Researcher: A histidine on a loop marks this site, alongside a leucine and neighbouring helices that carry several glutamates. The target is a C_GCAxxG_C_C family protein from Turicibacter.

Its sequence is: MDYRVNKAIEKHCKGYNCSQAVLCAYHDLIGLEEEQAFRLAEGFGSGMGGLRDTCGAVTGMFMAASYLASDGDREKNASRKSCYELIHTLGDKFKEKNGSLRCDELLQCEQHKRHEKLCTSYVEDAAQLLEAYIKKTSV

The starting minibinder, 68 residues long, is: GEEQFKSVIRKLRNMLRRLKEQGIEAKFDVYFELKATIAEYKALGEPSPYSKEIEDLMNEVADELDRQ

Predicted complex (target, then binder):
Amino acid sequence: MDYRVNKAIEKHCKGYNCSQAVLCAYHDLIGLEEEQAFRLAEGFGSGMGGLRDTCGAVTGMFMAASYLASDGDREKNASRKSCYELIHTLGDKFKEKNGSLRCDELLQCEQHKRHEKLCTSYVEDAAQLLEAYIKKTSV
Amino acid sequence: GEEQFKSVIRKLRNMLRRLKEQGIEAKFDVYFELKATIAEYKALGEPSPYSKEIEDLMNEVADELDRQ
Repeated sequence: MDYRVNKAIEKHCKGYNCSQAVLCAYHDLIGLEEEQAFRLAEGFGSGMGGLRDTCGAVTGMFMAASYLASDGDREKNASRKSCYELIHTLGDKFKEKNGSLRCDELLQCEQHKRHEKLCTSYVEDAAQLLEAYIKKTSV
Repeated sequence: GEEQFKSVIRKLRNMLRRLKEQGIEAKFDVYFELKATIAEYKALGEPSPYSKEIEDLMNEVADELDRQ
């Protein structure tokens, strides 16, 4: 298993919320110190501050992916389309495996109620998707 | 067979003991062991007189993994 995927799982096991676990495991690739990634992601746990909307593992994945796909060009908007396409692709893959992007729906699915899926498993799945994208673009 | 179901039970009991004794330090390893053990149990594929005990133990391990 890839180093940063393992780090995301480890951080979640040690008490980071799902969004912090994913974003912090990839902090070096997005140009942030771990503390900065920790602070940035903190409000996105529990489906964004307890709203039970978008899963924290998914928001952590999206924040990292957005940074990696953006060219940072404030004048041309050349990378926006590809950023949105990437977010769509990652979101669709996560939904295909887990049935939803939403915290409330993920917690109510039969696999989660039977403990076959855990919040840590969503962290692992999100980190694996992010890692697969990174490997594809580094070739 | 019966011995594979008993092996699953022993693995789950060991995981639960380690979580209760070692807490957070055991969680990373137990997470992967639980995933592998669930896959092993599903691969056995058939109803068993051990199924209720196995599923109850899986729930207990998962609850300890989620415990803060």

How do they meet?

Modeller: The structures and the effects on binding all come from computation, with nothing measured. The binder's third helix rests against that histidine, His115. Its second helix lays aromatic side chains over the target's Ile9 and pairs lysines with the target's Glu116 and Glu124.

Researcher: What happens with Asn59Asp and Asp66Glu, both in the binder's third helix?

Modeller: The modelled interface improves, and this mutant becomes the reference. Where Asn59 rests against the target's His115, Asp59 forms a hydrogen bond to it. The longer Glu66 grazes the target's Cys119 as well as Leu118. Elsewhere, binder Lys42 gains packing against Glu116, while binder Tyr31 loses it against Leu118. Neither change can be credited alone.

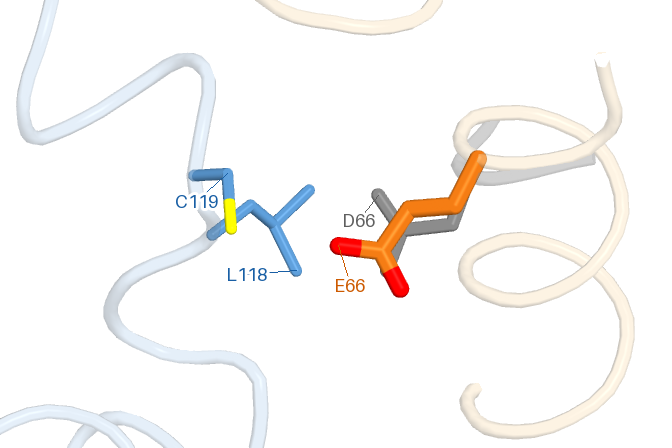
Asp66Glu near the target's Leu118 and Cys119, with the old side chain gray, the new one orange and target residues blue. Throughout, dashed lines are the polar contacts of just the one model drawn; only those that persist from model to model count as bonds in the text.

Researcher: And Phe28Trp in the second helix, with the reversal Asp59Asn?

Modeller: The modelled interface deteriorates sharply, and the binder cannot be placed reliably. In the reference, Phe28 covers the target's Asn6, Ile9 and Glu10. Tryptophan may be too bulky there, but giving up the aspartate that bonds to His115 could also contribute.

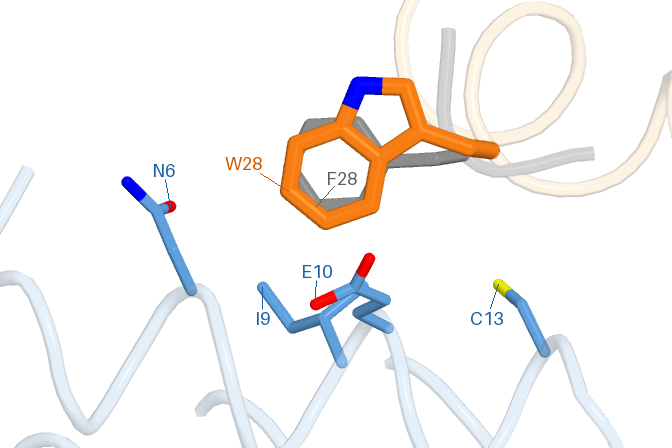
Phe28Trp beside the target's Asn6, Ile9, Glu10 and Cys13.

Researcher: What does Glu66Phe do?

Modeller: It makes the modelled interface deteriorate. The ring lies against the target's Leu118, Cys119 and Thr120, where glutamate makes only glancing contact. Other packing appears too, although binder Ala62 leaves His115. Added contact is no guarantee of a gain, and this position may prefer a polar side chain.

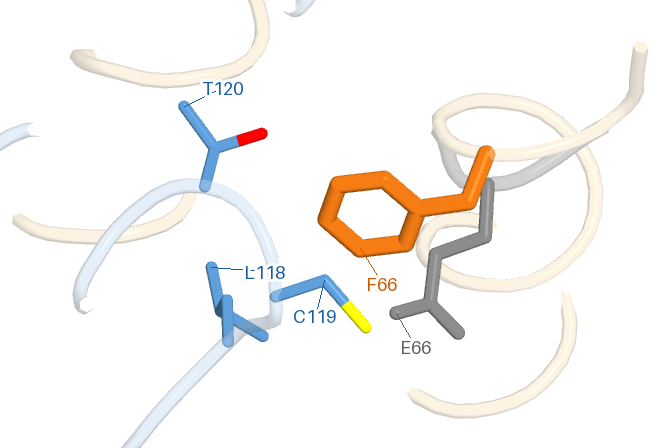
Glu66Phe with the target's Leu118, Cys119 and Thr120.

Researcher: How about Tyr31Leu, in the second helix?

Modeller: A large deterioration of the modelled interface follows, leaving no dependable binding arrangement. Tyr31 sits against the target's Ile9, Thr120 and Ser121 and hydrogen-bonds to Glu124. Leucine is hydrophobic, but offers neither the broad ring nor the hydroxyl.

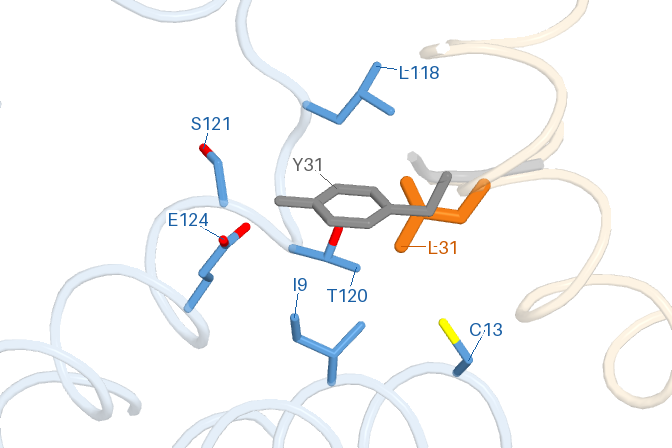
Tyr31Leu among target residues including Ile9, Thr120, Ser121 and Glu124.

Researcher: And Tyr31Lys?

Modeller: Again the modelled interface deteriorates severely, and the binder's placement is uncertain. Lysine could in principle pair with the target's Glu124, yet charge does not substitute for tyrosine. Both mutants suggest that this spot needs a flat packing surface and a hydrogen-bonding tip together.

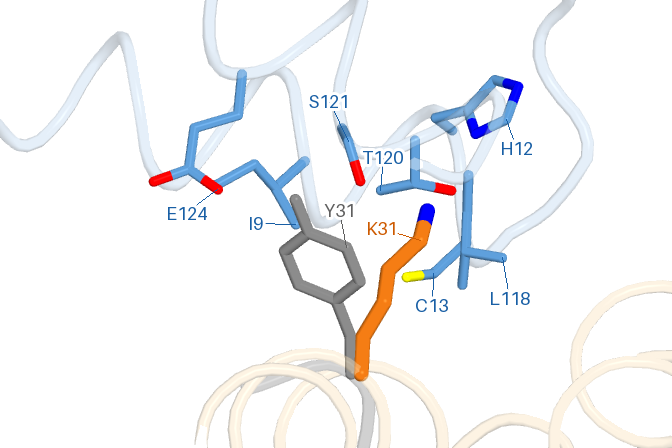
Tyr31Lys laid onto the earlier design's pose, near target residues including Ile9, Thr120 and Glu124.

Researcher: What comes of Asp59Lys?

Modeller: The modelled interface improves, so Lys59 joins Glu66 in the reference. The hydrogen bond to the target's His115 gives way to packing, and binder Tyr31 regains its contact with Leu118. Lysine's long chain can lie along a histidine ring, and its charge may suit a loop that also carries Glu116.

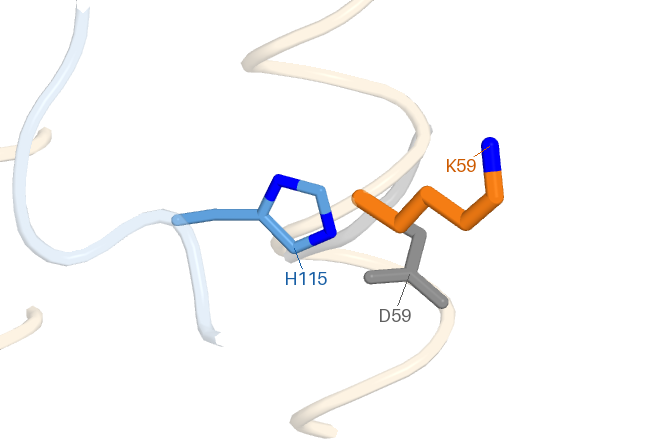
Asp59Lys beside the target's His115.

Researcher: Does Ile24Glu, in the second helix, make a difference?

Modeller: The modelled interface is essentially unchanged, and the reference keeps isoleucine. Either side chain leans on the target's Lys14. Despite the opposite charges, glutamate forms no salt bridge with it.

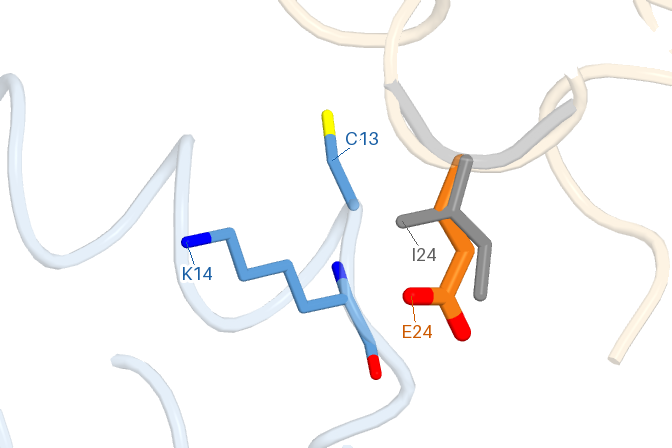
Ile24Glu with the target's Cys13 and Lys14.

Researcher: One turn along, what about Lys27Leu?

Modeller: Here the modelled interface deteriorates greatly, with no trustworthy pose. Lys27 lies against the target's Cys13, a contact that leucine might seem able to supply. The contacts do not explain so large a loss.

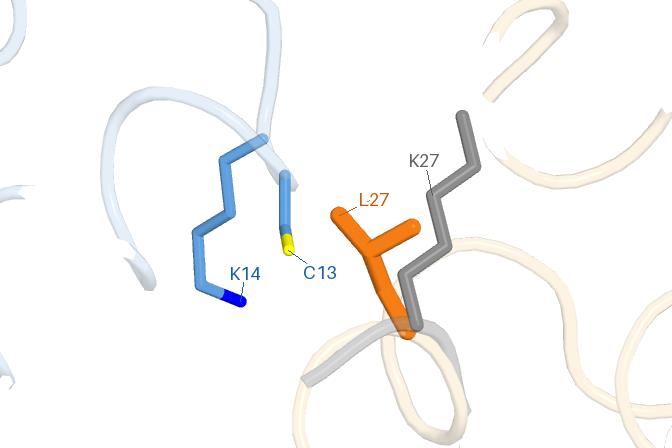
Lys27Leu laid onto the earlier design's pose, beside the target's Cys13 and Lys14.

Researcher: How do Glu25Pro and Leu34Gly fare in that same helix?

Modeller: The modelled interface deteriorates steeply, and no clear docking emerges. Glu25 has no lasting target contact, and Leu34 only brushes the target's Leu118. Proline and glycine both tend to destabilize helices, so the damage may be to the fold, through either change or both.

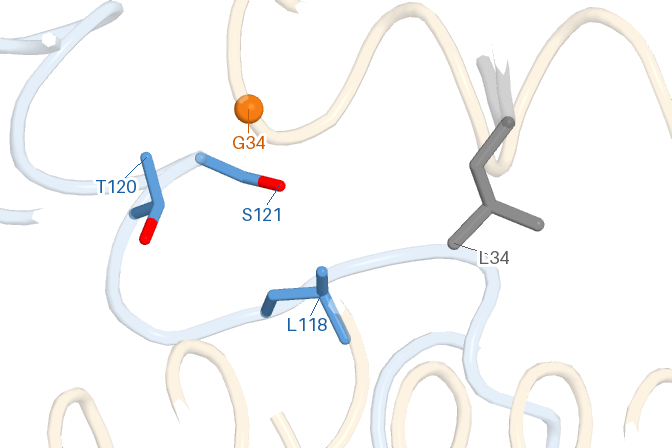
Leu34Gly laid onto the earlier design's pose, with the target's Leu118, Thr120 and Ser121.

Researcher: What is the effect of Lys59Ile?

Modeller: A severe deterioration of the modelled interface. Isoleucine still touches the target's His115, so that contact alone cannot account for the result. A branched, nonpolar side chain may suit this spot less than the polar asparagine, aspartate or lysine.

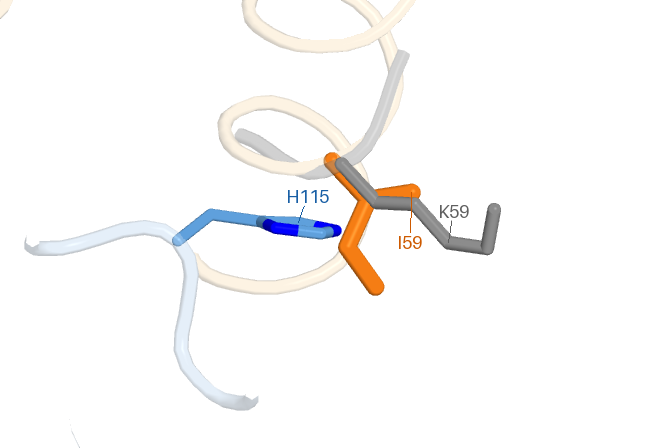
Lys59Ile beside the target's His115.

Researcher: Suppose Phe28Gln is combined with Ala62Leu in the third helix.

Modeller: The modelled interface deteriorates heavily, and the binder has no reliable position. Glutamine removes the ring over the target's Ile9, while leucine adds bulk where the small Ala62 meets His115. Crowding is plausible, but this mutant cannot separate the two effects.

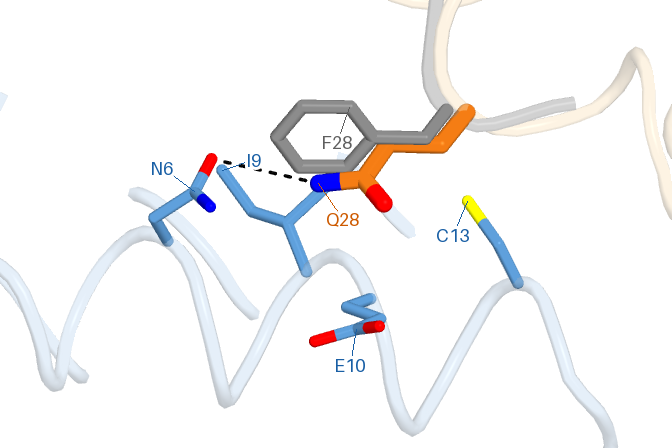
Phe28Gln near the target's Asn6, Ile9, Glu10 and Cys13.

Researcher: And Leu34Trp in the second helix, with Met58Ser in the third?

Modeller: With that pair, the modelled interface deteriorates. Trp34 spreads across the target's His115, Glu116 and Leu118, well beyond leucine's light touch. Met58 grazes the target's Arg114 and His115, whereas serine grazes only His115. The large ring may fit awkwardly, or serine may support the helix less well.

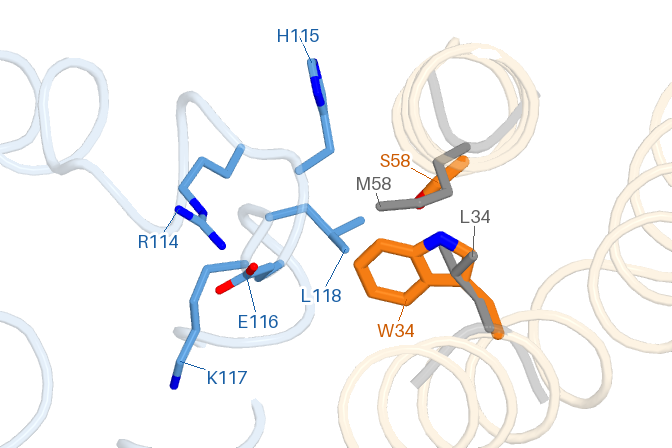
Leu34Trp and Met58Ser along the target's Arg114 to Leu118.

Researcher: What about Ile24Asp with Glu66Trp?

Modeller: The modelled interface deteriorates by a wide margin. The short Asp24 hardly reaches the target's Cys13 and Lys14. In the current reference, Glu66 rests on the target's Leu118 and hydrogen-bonds to the backbone of Cys119. Tryptophan trades that for packing against His12, Cys119 and Thr120. This echoes Glu66Phe, although Asp24 may share the blame.

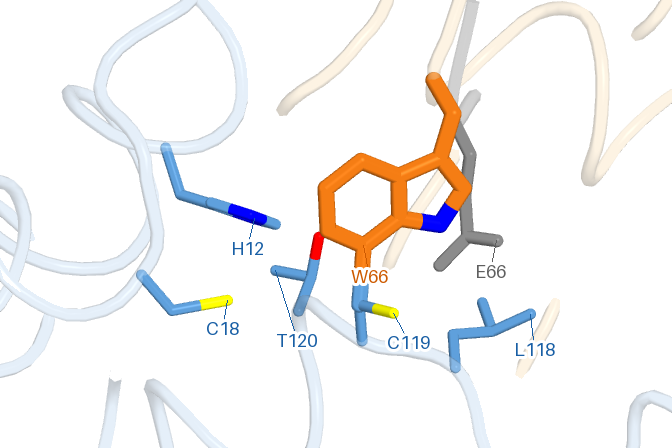
Glu66Trp among target residues including His12, Leu118, Cys119 and Thr120.

Researcher: How does Phe28Lys do on its own?

Modeller: The modelled interface holds about level, and Phe28 stays. Lysine keeps contact with the target's Glu10 but loses Asn6 and Ile9. A positive charge near that glutamate may offset the lost packing, though no salt bridge appears. A ring is apparently dispensable here, which cautions against blaming position 28 alone for the earlier double mutants.

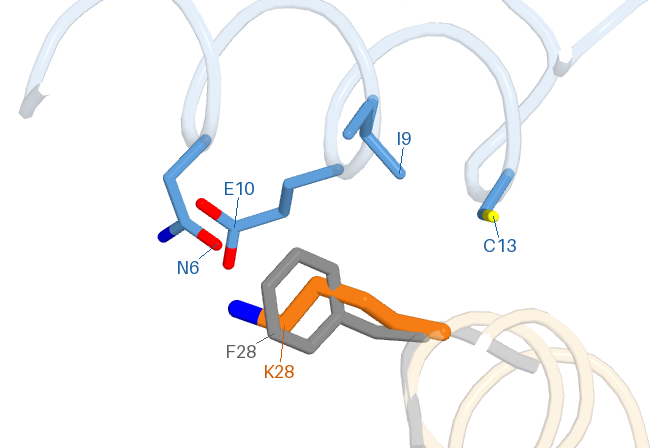
Phe28Lys with the target's Asn6, Ile9, Glu10 and Cys13.

Researcher: And Leu65Phe, in the third helix?

Modeller: This change improves the modelled interface and is carried into the reference. Leu65 meets the target's Leu118, while phenylalanine spans Leu118 and Thr120. Binder Tyr31 and Glu66 both stop packing on Leu118, so the broader ring seems to take over that hydrophobic surface.

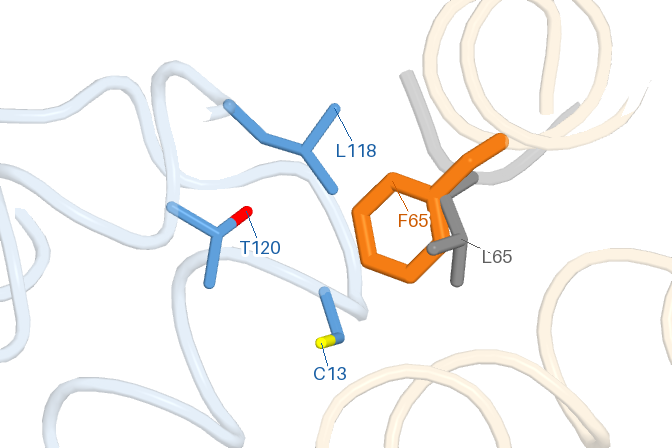
Leu65Phe near the target's Cys13, Leu118 and Thr120.

Researcher: What does Val8Ile do in the first helix?

Modeller: It leaves the modelled interface much the same and is not kept. Neither side chain has a persistent target contact. Binder Ile24 loses its packing against Lys14 at no evident cost.

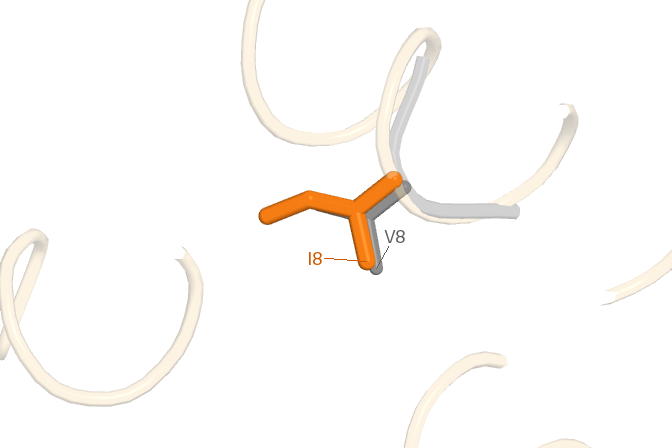
Val8Ile, with no target residue close enough to draw.

Researcher: How about Lys35Glu, in the second helix?

Modeller: The modelled interface deteriorates. Lys35 forms a salt bridge with the target's Glu124, and the change puts two negative charges close together. Replacing attraction with repulsion is the likely cause.

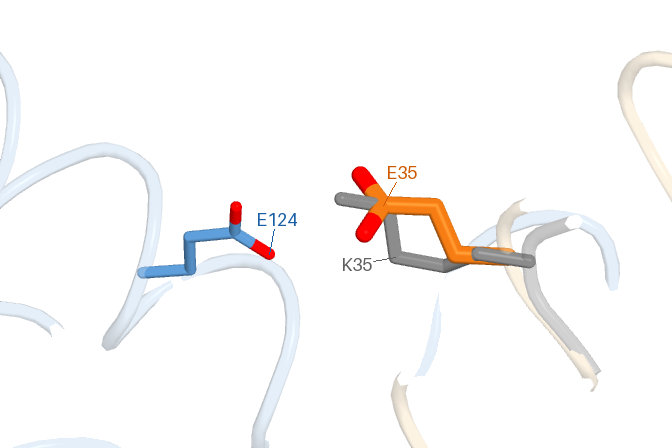
Lys35Glu beside the target's Glu124.

Researcher: What follows from Lys20Arg in the first helix, with Glu46Val in a loop?

Modeller: There is no appreciable shift in the modelled interface, so the reference stands. Neither position engages the target steadily, before or after.

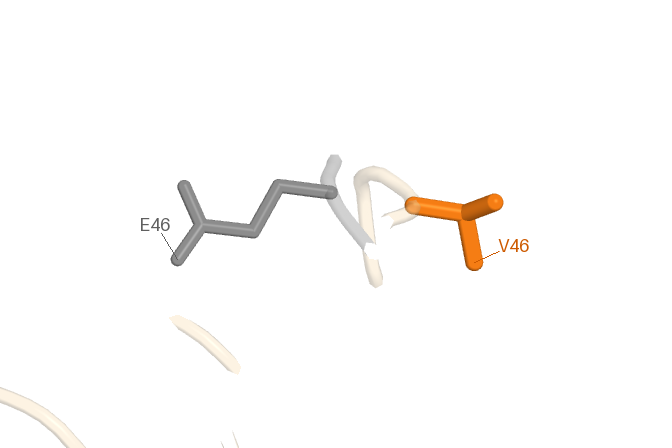
Glu46Val, with no target residue near enough to show.

Researcher: And Ser7Glu together with Val8Ile?

Modeller: The modelled interface stays about the same, and neither change is adopted. Both first-helix positions remain without stable target contact, which probably explains why even an added charge matters little.

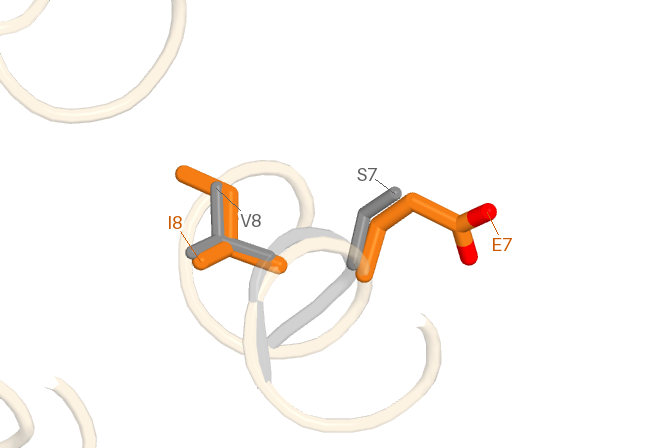
Ser7Glu and Val8Ile, with no target residue close enough to draw.

Researcher: Which design comes out best overall?

Modeller: The one carrying Asn59Lys, Leu65Phe and Asp66Glu. Its modelled interface improves greatly on the starting one, and is predicted with moderate confidence.

Its sequence is: GEEQFKSVIRKLRNMLRRLKEQGIEAKFDVYFELKATIAEYKALGEPSPYSKEIEDLMKEVADEFERQ

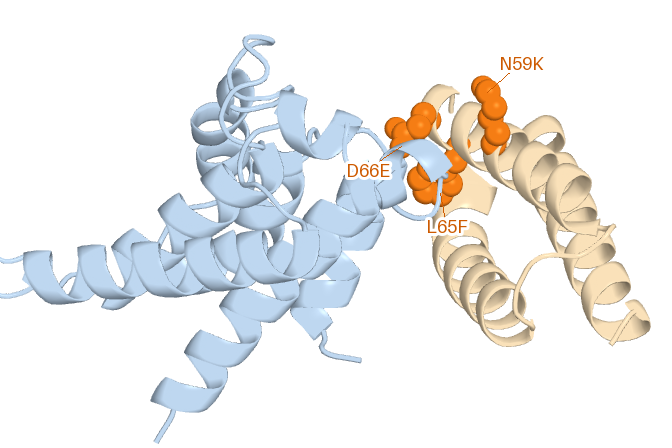
The whole final complex, with the target pale blue, the binder pale orange and side chains that differ from the start as orange spheres.

Researcher: So what does this target want from a binder?

Modeller: On the second helix, the predictions favor Tyr31, with its ring against the target's Ile9, Thr120 and Ser121 and its hydrogen bond to Glu124. They also favor Lys27 against Cys13 and a positive charge at position 35 facing Glu124. Binder Lys42 pairs with Glu116 and binder Phe32 covers Met1 and Ile9, though neither is varied. There is more freedom at position 24, which accepts glutamate, and at 28, which accepts lysine.

On the third helix, they favor Lys59 along the target's His115 and the aromatic Phe65 across Leu118 and Thr120, with glutamate preferred to phenylalanine at 66. Keeping Ala62 small looks prudent, though the evidence comes only from a double mutant.

The predictions argue against replacing Tyr31, against leucine at 27 or isoleucine at 59, and against an acid facing the target's Glu124. Helix breakers in the second helix are probably best avoided too, as are large rings added merely to touch more of the target.